# Mutating a nanobody against Clostridium desulfoferrodoxin

The surface this nanobody covers on Clostridium desulfoferrodoxin is mostly loops, bordered by strands and a short helical stretch. It mixes prolines and other nonpolar residues with histidines and acidic side chains. The structures and binding effects below are a model's best guesses, and none of them is a measurement.

Target sequence: MNNDLSIYVSKNSGTAVLLLQGNGTDLTCGSEPMAKIVANTTDAAQEKHVPHITKNGNNIDVSVGSVEHPMTPEHFIEWIILVSGDRLEMAKLTPDMKPRAQFHNVTSGTVYAYCNLHSLWKADI

Starting nanobody: QVQLVESGGGLVQAGGSLRLSCAASGFLKRILAMAWYRQAPGKEREWVAAINIRFGEIRYADSVKGRFTISRDNAKNTVYLQMNSLKPEDTAVYYCNVEVELDNGDDEKYWGQGTQVTVSA

Modelled complex:
């Protein structure tokens, strides 16, 4: 089962794209090549960034992380994405929200969270 | 210790301009984000603008969008707030906030002492 999420980011602007198909090696933002970001590789507090997943009947409850991440305009979780087989589902967050999401009718998959300062993190269900 | 030096506040007539600066020093690793907050007498501190140093993303509060501009000088670890078209309701103490990366993978936020901006009618 392939639950990969291909996110490319501009280092200079923070512009991010999700690659739906094809090869990302030619992606640019202006004249800058975009780089694929790799989950769970940033040197930062894992307990605040790795998604914490709790099963709730047929649903999952996600919090980021087992210790709650900050949600301020300068430092917050921008989104949480579920990838589960043929389904992708996004919770887009703002600093006035809690770093949480619920996804319905999910038994397996991978949950991704993106921090505007500490990049991409993931956990399997 | 992390030190923040704020400057540029003062008295200005409505419609005028001021430029605030915040110079950061004494950190062990690197600055991750810088932000401006403000607090008017009798009100809660409110966020004004922020810059993500790592990725260059800039955000503004709706009340200042189009009038205020945040920028930085990479060589000096300094952030600026250019405030144009000032209104009496912009009167407040303006605080610099800096988030700094620590050796243990955590972050820490530091606040400046504040600089007074007064906008007269």
């Amino acid at each position: 089962m392939n639950n990969d999420l291909s996110i490319y980011v501009s280092k200079n602007s923070g512009t991010a794209v999700l690659l739906l198909q094809g090869n990302g090696t030619d992606l640019t933002c202006g004249s800058e090549p975009m780089a694929k970001i790799v989950a769970n590789t940033t040197d930062a507090a894992q307990e605040k960034h790795v998604p914490h997943i709790t099963k709730n009947g047929n649903n999952i409850d996600v919090s980021v992380g087992s210790v709650e991440h900050p949600m301020t305009p300068e430092h917050f979780i921008e989104w949480i994405i579920l990838v589960s087989g043929d389904r992708l589902e996004m919770a887009k967050l703002t600093p006035d929200m809690k770093p949480r999401a619920q996804f319905h009718n999910v038994t397996s998959g991978t949950v991704y969270a993106y921090c505007n300062l500490h990049s991409l993190w993931k956990a399997d269900i | 210790q992390v030190q923040l030096v704020e400057s540029g506040g003062g008295l200005v007539q409505a419609g005028g301009s001021l430029r605030l600066s915040c110079a950061a020093s004494g950190f062990l690793k690197r600055i991750l984000a810088m932000a401006w907050y403000r607090q008017a007498p009798g009100k809660e501190r409110e966020w004004v603008a922020a810059i993500n140093i790592r990725f260059g993303e800039i955000r503004y509060a709706d009340s200042v969008k189009g009038r205020f501009t945040i920028s930085r000088d990479n060589a000096k670890n300094t952030v600026y707030l250019q405030m144009n078209s000032l209104k009496p309701e912009d009167t407040a103490v303006y605080y610099c906030n800096v988030e700094v990366e620590l050796d243990n993978g955590d972050d820490e936020k530091y606040w400046g002492q504040g600089t007074q901006v007064t906008v007269s009618a």

Numbering runs sequentially along each chain, without an antibody scheme. Each design is made from the best design so far and compared with it.

## Design 1: position 55

This design has tyrosine in place of CDR2's Phe55, which rests against the target's Val9, Gly14 and Asn116. On a quick pass, the prediction seems binding-neutral.

Tyr55 makes backbone hydrogen bonds with target Ser13 and Gly14 and lies against Leu117, as does the binder's Leu32. The new contacts probably just compensate for the old ones. The starting design stays.

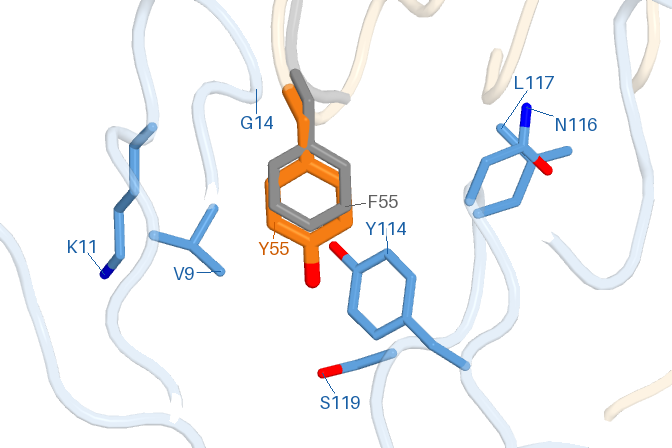
Tyrosine in place of Phe55 near Val9, Gly14, Asn116 and Leu117, with the old side chain gray, the new one orange and target residues blue. In every panel, a dashed line is a polar contact in that particular model; a bond that most other predictions lack is treated as absent in the text.

## Design 2: positions 99 and 107

CDR3 gets serine in place of Glu99 and tyrosine in place of Asp107. Glu99 hydrogen-bonds to and leans on target His75, while Asp107 grazes His75 and His118. In simulations of the complex, this variant binds far less favorably than the starting design.

The model cannot place it reliably, so there are no contacts to interpret, and either mutation could be responsible. Neither is kept.

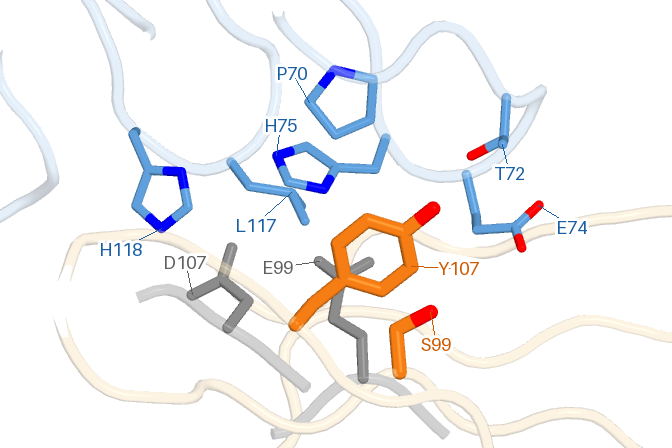
Serine in place of Glu99 and tyrosine in place of Asp107, near target Glu74, His75 and His118.

## Design 3: position 99

Here we have tryptophan in place of Glu99, the CDR3 partner of target His75. We'd expect binding to be stronger than the starting design's.

Trp99 spreads across target Pro70, Glu74 and His75 and hydrogen-bonds to Glu74. The binder's Asn97 also bonds to Glu74, while Lys109 loses its salt bridge there. The indole likely suits this spot because it offers a broad face and a hydrogen-bond donor, and it removes a negative charge near Glu74. This becomes the best design so far.

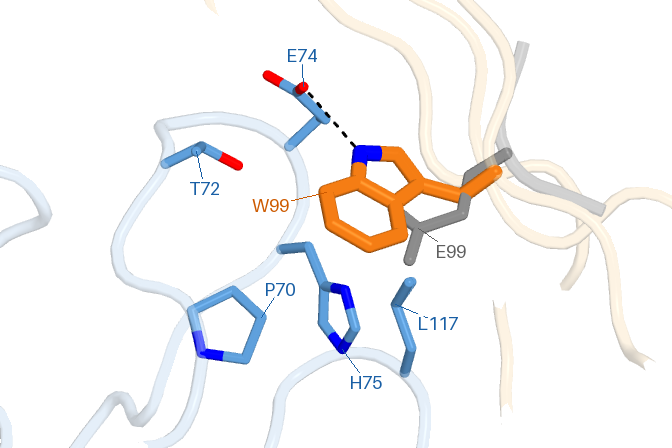
Tryptophan in place of Glu99, beside target Pro70, Glu74 and His75.

## Design 4: positions 57 and 102

The mutations are serine in place of CDR2's Glu57, which sits near the like-charged target Glu78, and glycine in place of CDR3's Leu102, which has no stable target contact. At first look, the pair seems to hurt predicted binding.

Neither new residue holds a contact, and the binder's Asp106 loses a salt bridge to target Lys48. Glycine may loosen CDR3 enough to outweigh any relief from repulsion, but the effects can't be separated. Design 3 stays.

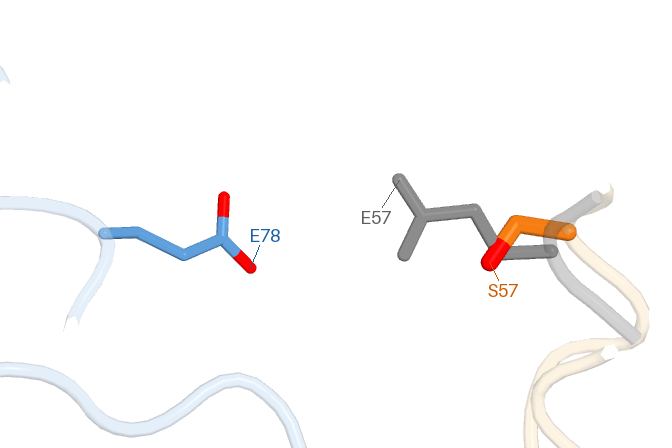
Serine in place of Glu57, near target Glu78.

## Design 5: position 54

CDR2 gets leucine in place of Arg54, which only brushes target Lys11. The simulated complex is much less favorable than that of the best design so far.

Leu54 skims target Lys11 and Leu117. The binder's Leu32 and Phe55 pick up packing, but its Asn97 loses the bond to Glu74 and its Asp106 the bridge to Lys48. The local contacts don't explain so large a drop; perhaps arginine supports the loop arrangement. The mutation is dropped.

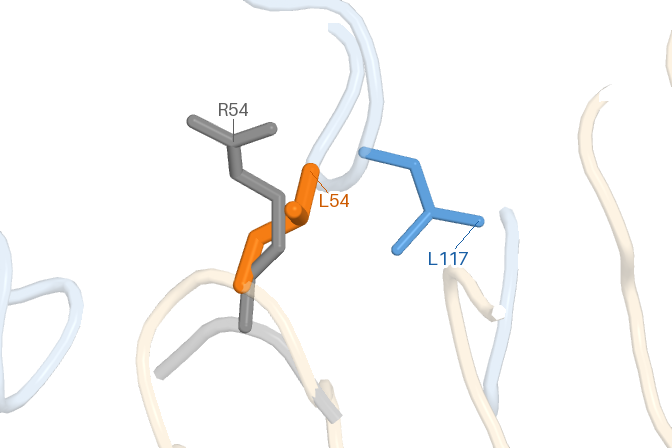
Leucine in place of Arg54, near target Leu117.

## Design 6: positions 32 and 59

This design has methionine in place of CDR1's Leu32 and histidine in place of CDR2's Arg59. Leu32 lightly touches target Leu117 and His118, while Arg59 hydrogen-bonds to the Pro73 backbone and lies against Phe76. We'd expect much weaker binding than with the best design so far.

No dependable binding pose emerges. Histidine may be too short to reproduce arginine's contacts, though methionine could also contribute. Design 3 stays.

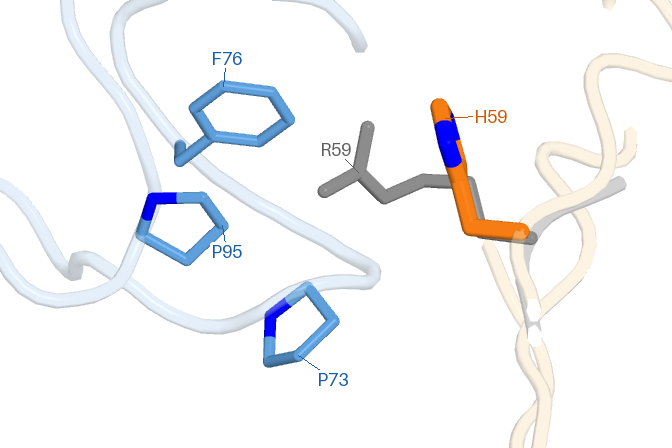
Histidine in place of Arg59, near target Pro73 and Phe76.

## Design 7: position 55

Tyrosine in place of Phe55 returns, now alongside Trp99. In this background the phenylalanine contacts target Lys11 and Gly14. A quick read of the prediction suggests little change in binding.

Tyr55 keeps the Lys11 contact, and its hydroxyl apparently adds nothing useful. We continue from design 3.

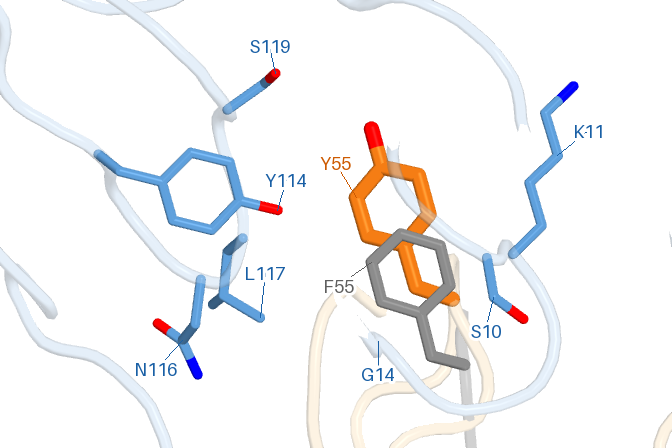
Tyrosine in place of Phe55, near target Lys11 and Gly14.

## Design 8: positions 32 and 106

Here we have tyrosine in place of Leu32, at the edge of target Leu117 and His118, and glutamate in place of Asp106. That CDR3 aspartate bridges to target Lys48 while sitting near the like-charged Glu47. In simulations, the variant binds far less favorably than the best design so far.

Tyr32 settles against Leu117 and His118, and the binder's Phe55, Trp99 and Asp107 gain contacts. However, Glu106 finds no lasting partner, and Trp99 loses its hydrogen bond to target Glu74. The extra contacts probably can't repay those polar losses. Both mutations are discarded.

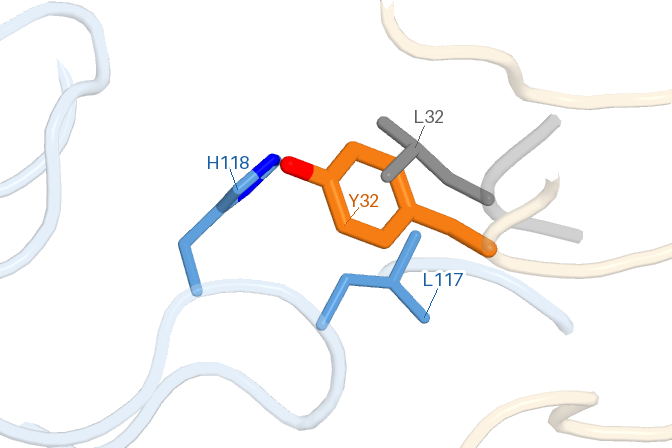
Tyrosine in place of Leu32, beside target Leu117 and His118.

## Design 9: positions 32 and 105

The mutations are phenylalanine in place of Leu32, by target Leu117 and His118, and alanine in place of CDR3's Gly105, whose backbone hydrogen-bonds to that of target Ala45. Expected binding is far weaker than for the best design so far.

The model gives no trustworthy pose. Every design that changes Leu32 has fared badly, which casts suspicion on that position, although each carries a second mutation. Design 3 stays.

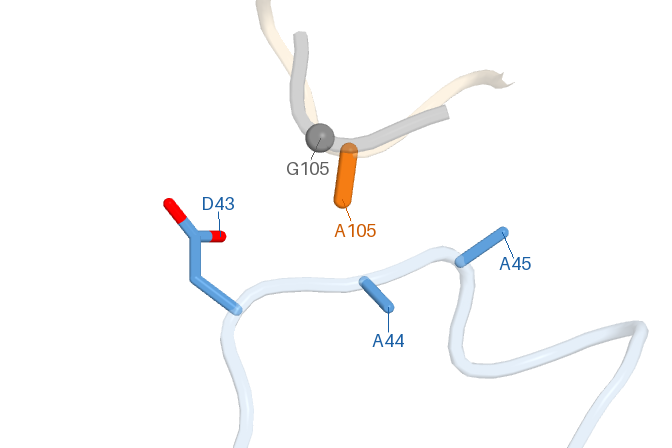
Alanine in place of Gly105, near target Asp43, Ala44 and Ala45.

## Design 10: positions 55 and 105

This design combines tyrosine in place of Phe55, against target Lys11 and Gly14, with leucine in place of Gly105, the backbone partner of target Ala45. On a quick pass, the pair seems to help predicted binding.

Tyr55 keeps the same neighbors. Leu105 preserves the backbone bond and adds packing against target Asp43 and Ala44. Since tyrosine alone is neutral on the same background in design 7, leucine probably supplies the gain by covering surface that glycine cannot. Both mutations carry forward in the new best design so far.

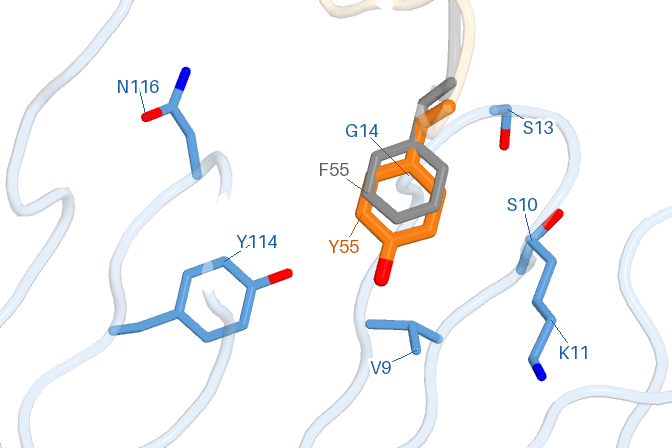
Tyrosine in place of Phe55, near target Val9, Lys11 and Gly14.

## Design 11: positions 52 and 99

Here we have leucine in place of CDR2's Asn52 and glutamate in place of Trp99. Asn52 hydrogen-bonds to the target's Asn116 backbone and touches Leu117. Trp99 covers target Pro70, Glu74 and His75 and bonds to Glu74. The simulations have this variant binding much less favorably than the best design so far.

Leu52 nestles against Glu74, Asn116 and Leu117 but has no side-chain hydrogen bond to offer. Glu99 regains the His75 bond while placing negative charge near Glu74. The binder's Lys109 bridges to Glu74 again, but its Ala35 and Asn97 let go. Undoing design 3 likely costs something, and leucine may add to the loss. Design 10 stays.

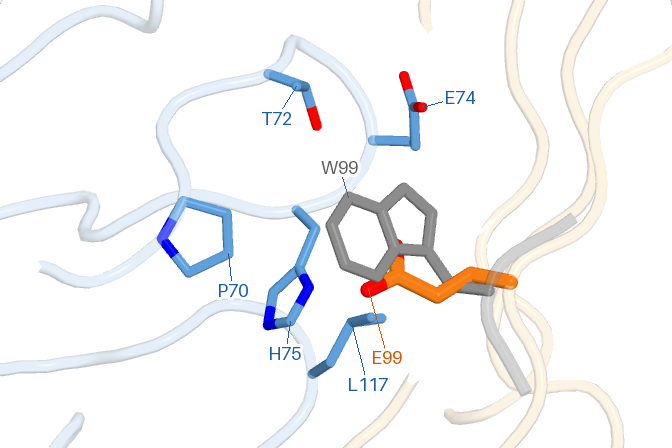
Glutamate in place of Trp99, near target Pro70, Glu74 and His75.

## Design 12: position 107

CDR3 gets serine in place of Asp107, which grazes target Lys48, His75 and His118. We'd expect binding on par with the best design so far.

Ser107 remains at the fringe of both histidines, and the binder's Tyr55 gains a backbone bond with target Ser13. The charge at 107 therefore looks dispensable. With no clear gain, Asp107 is retained.

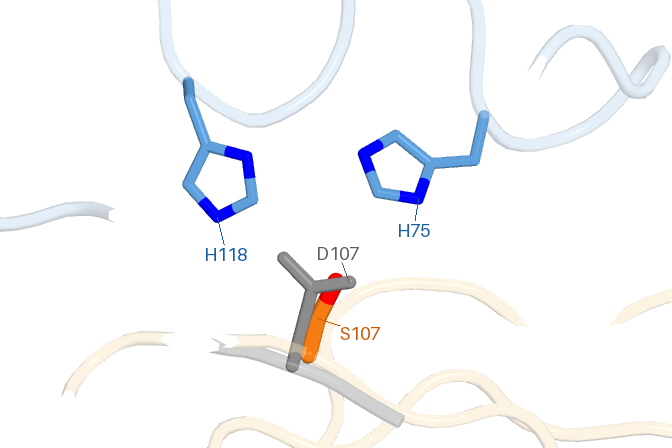
Serine in place of Asp107, near target His75 and His118.

## Design 13: positions 106 and 107

The mutations are methionine in place of Asp106, the salt-bridge partner of target Lys48, and histidine in place of the loosely contacting Asp107. At first look, the pair seems to hurt predicted binding badly.

The binder's placement becomes uncertain. Methionine cannot form the salt bridge, and histidine adds bulk, so either or both may matter. Design 10 stays.

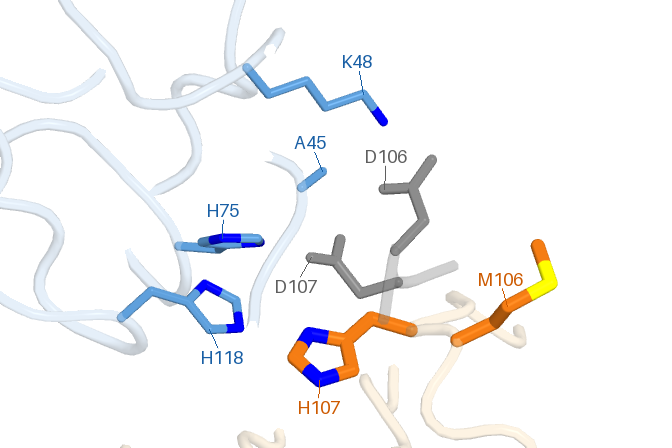
Methionine in place of Asp106 and histidine in place of Asp107, laid onto the earlier pose near target Lys48, His75 and His118.

## Design 14: positions 106 and 107

This time it is histidine in place of Asp106, opposite target Lys48, and leucine in place of Asp107, beside target His75 and His118. In simulations, the variant binds far less favorably than the best design so far.

The binder shifts. His106 just reaches target Asp43, and Leu107 presses against Leu117 and His118. The binder's Ala33 and Asn52 lose their hold on Leu117, Asn52 loses its bond to Asn116, and Arg30 approaches the like-charged target Lys11. Losing the salt bridge while adding bulk plausibly unseats the interface. Neither mutation is kept.

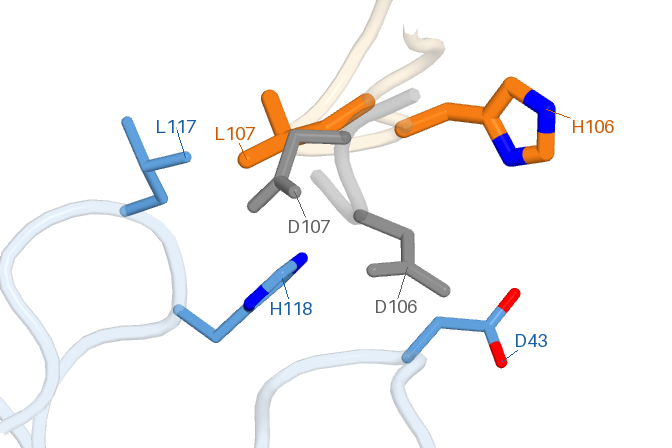
Histidine in place of Asp106 and leucine in place of Asp107, with the old binder laid onto the new pose near target Asp43, Leu117 and His118.

## Design 15: position 57

CDR2 gets lysine in place of Glu57, the acid near target Glu78. Expected binding is about the same as for the best design so far.

Lys57 rests on target Gly14 and forms no salt bridge with Glu78. Reversing the charge is apparently not enough by itself. Design 10 stays.

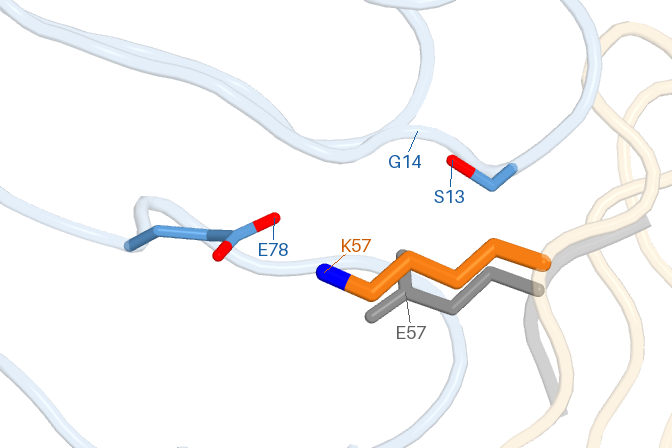
Lysine in place of Glu57, near target Gly14 and Glu78.

## Design 16: positions 52 and 57

Here we have glutamate in place of Asn52, which contacts target Asn116 and Leu117, and arginine in place of Glu57, near target Glu78. A quick pass suggests that the pair helps predicted binding.

Glu52 hydrogen-bonds to Asn116 and lies against both it and Leu117, although it brings its own negative charge near Glu78. Arg57 touches target Gly14 and makes the Glu78 salt bridge that lysine misses. Its long reach and broad charged tip may explain the difference, but neither mutation is tested alone. Both enter the new best design so far.

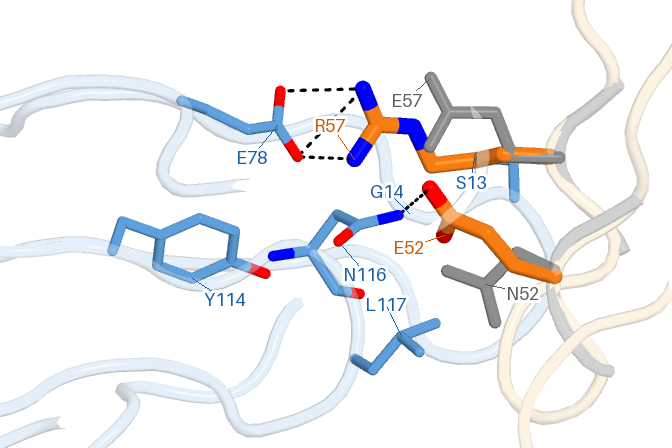
Glutamate in place of Asn52 and arginine in place of Glu57, near target Gly14, Glu78, Asn116 and Leu117.

## Design 17: position 107

This design has histidine in place of Asp107, which makes only glancing contact with target His75 and His118. The simulated variant binds less favorably than the best design so far.

His107 packs against target Pro70, His75 and His118, so more contact doesn't guarantee a better prediction. Because serine is tolerated and every design with a larger residue here fares worse, crowding is a likelier cause than lost charge. The mutation is dropped.

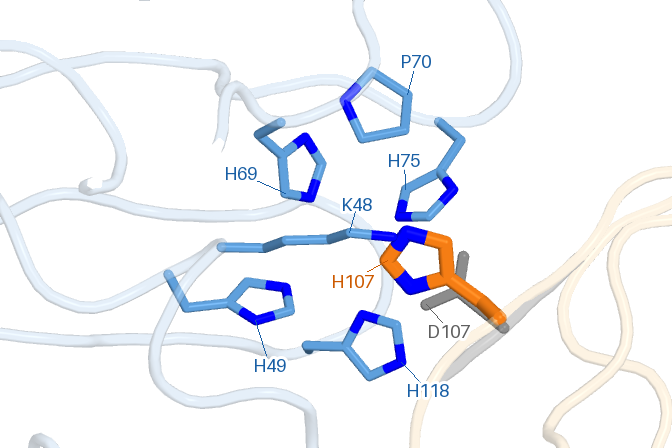
Histidine in place of Asp107, near target Pro70, His75 and His118.

## The resulting nanobody

Design 16 is the best overall, carrying Glu52, Tyr55, Arg57, Trp99 and Leu105. It is predicted to bind far better than the starting nanobody, and its interface is modelled with confidence.

Final sequence: QVQLVESGGGLVQAGGSLRLSCAASGFLKRILAMAWYRQAPGKEREWVAAIEIRYGRIRYADSVKGRFTISRDNAKNTVYLQMNSLKPEDTAVYYCNVWVELDNLDDEKYWGQGTQVTVSA

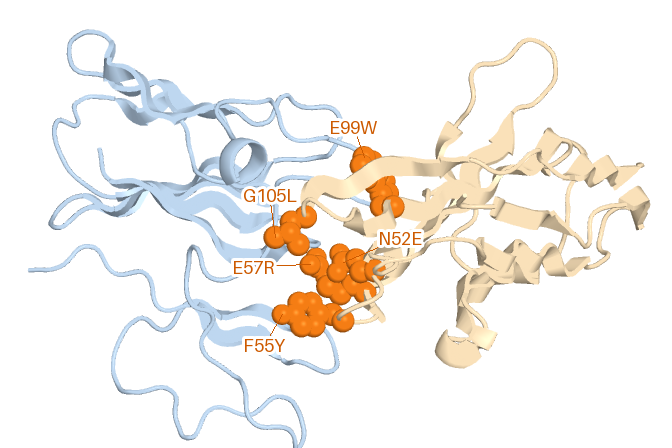
The final complex, with the target pale blue, the binder pale orange and side chains that differ from the start as orange spheres.

## What this target wants from a binder

The predictions favor a binder that surrounds target Glu74. Binder Ala33, Ala35 and Ala50 pack against it, while Tyr37, Asn97 and Trp99 supply hydrogen bonds. A large aromatic donor suits position 99, where it also covers Pro70 and His75, and framework Trp47 covers neighboring Pro73.

In CDR2, the favored combination is a hydrogen-bonding residue at 52 for target Asn116, phenylalanine or tyrosine at 55 near Val9 through Gly14, and arginines at 57 and 59, both bridging to Glu78 in the final model. In CDR3, the predictions favor leucine at 105 against target Asp43 and Ala44, its backbone bonded to Ala45, and aspartate at 106 for Lys48.

They argue against bulk at binder position 107, a return to glutamate at 99, and leucine in place of Arg54, however slight that arginine's contact looks. Replacing Leu32, Arg59 or Asp106 also looks risky, though that evidence comes only from paired mutations.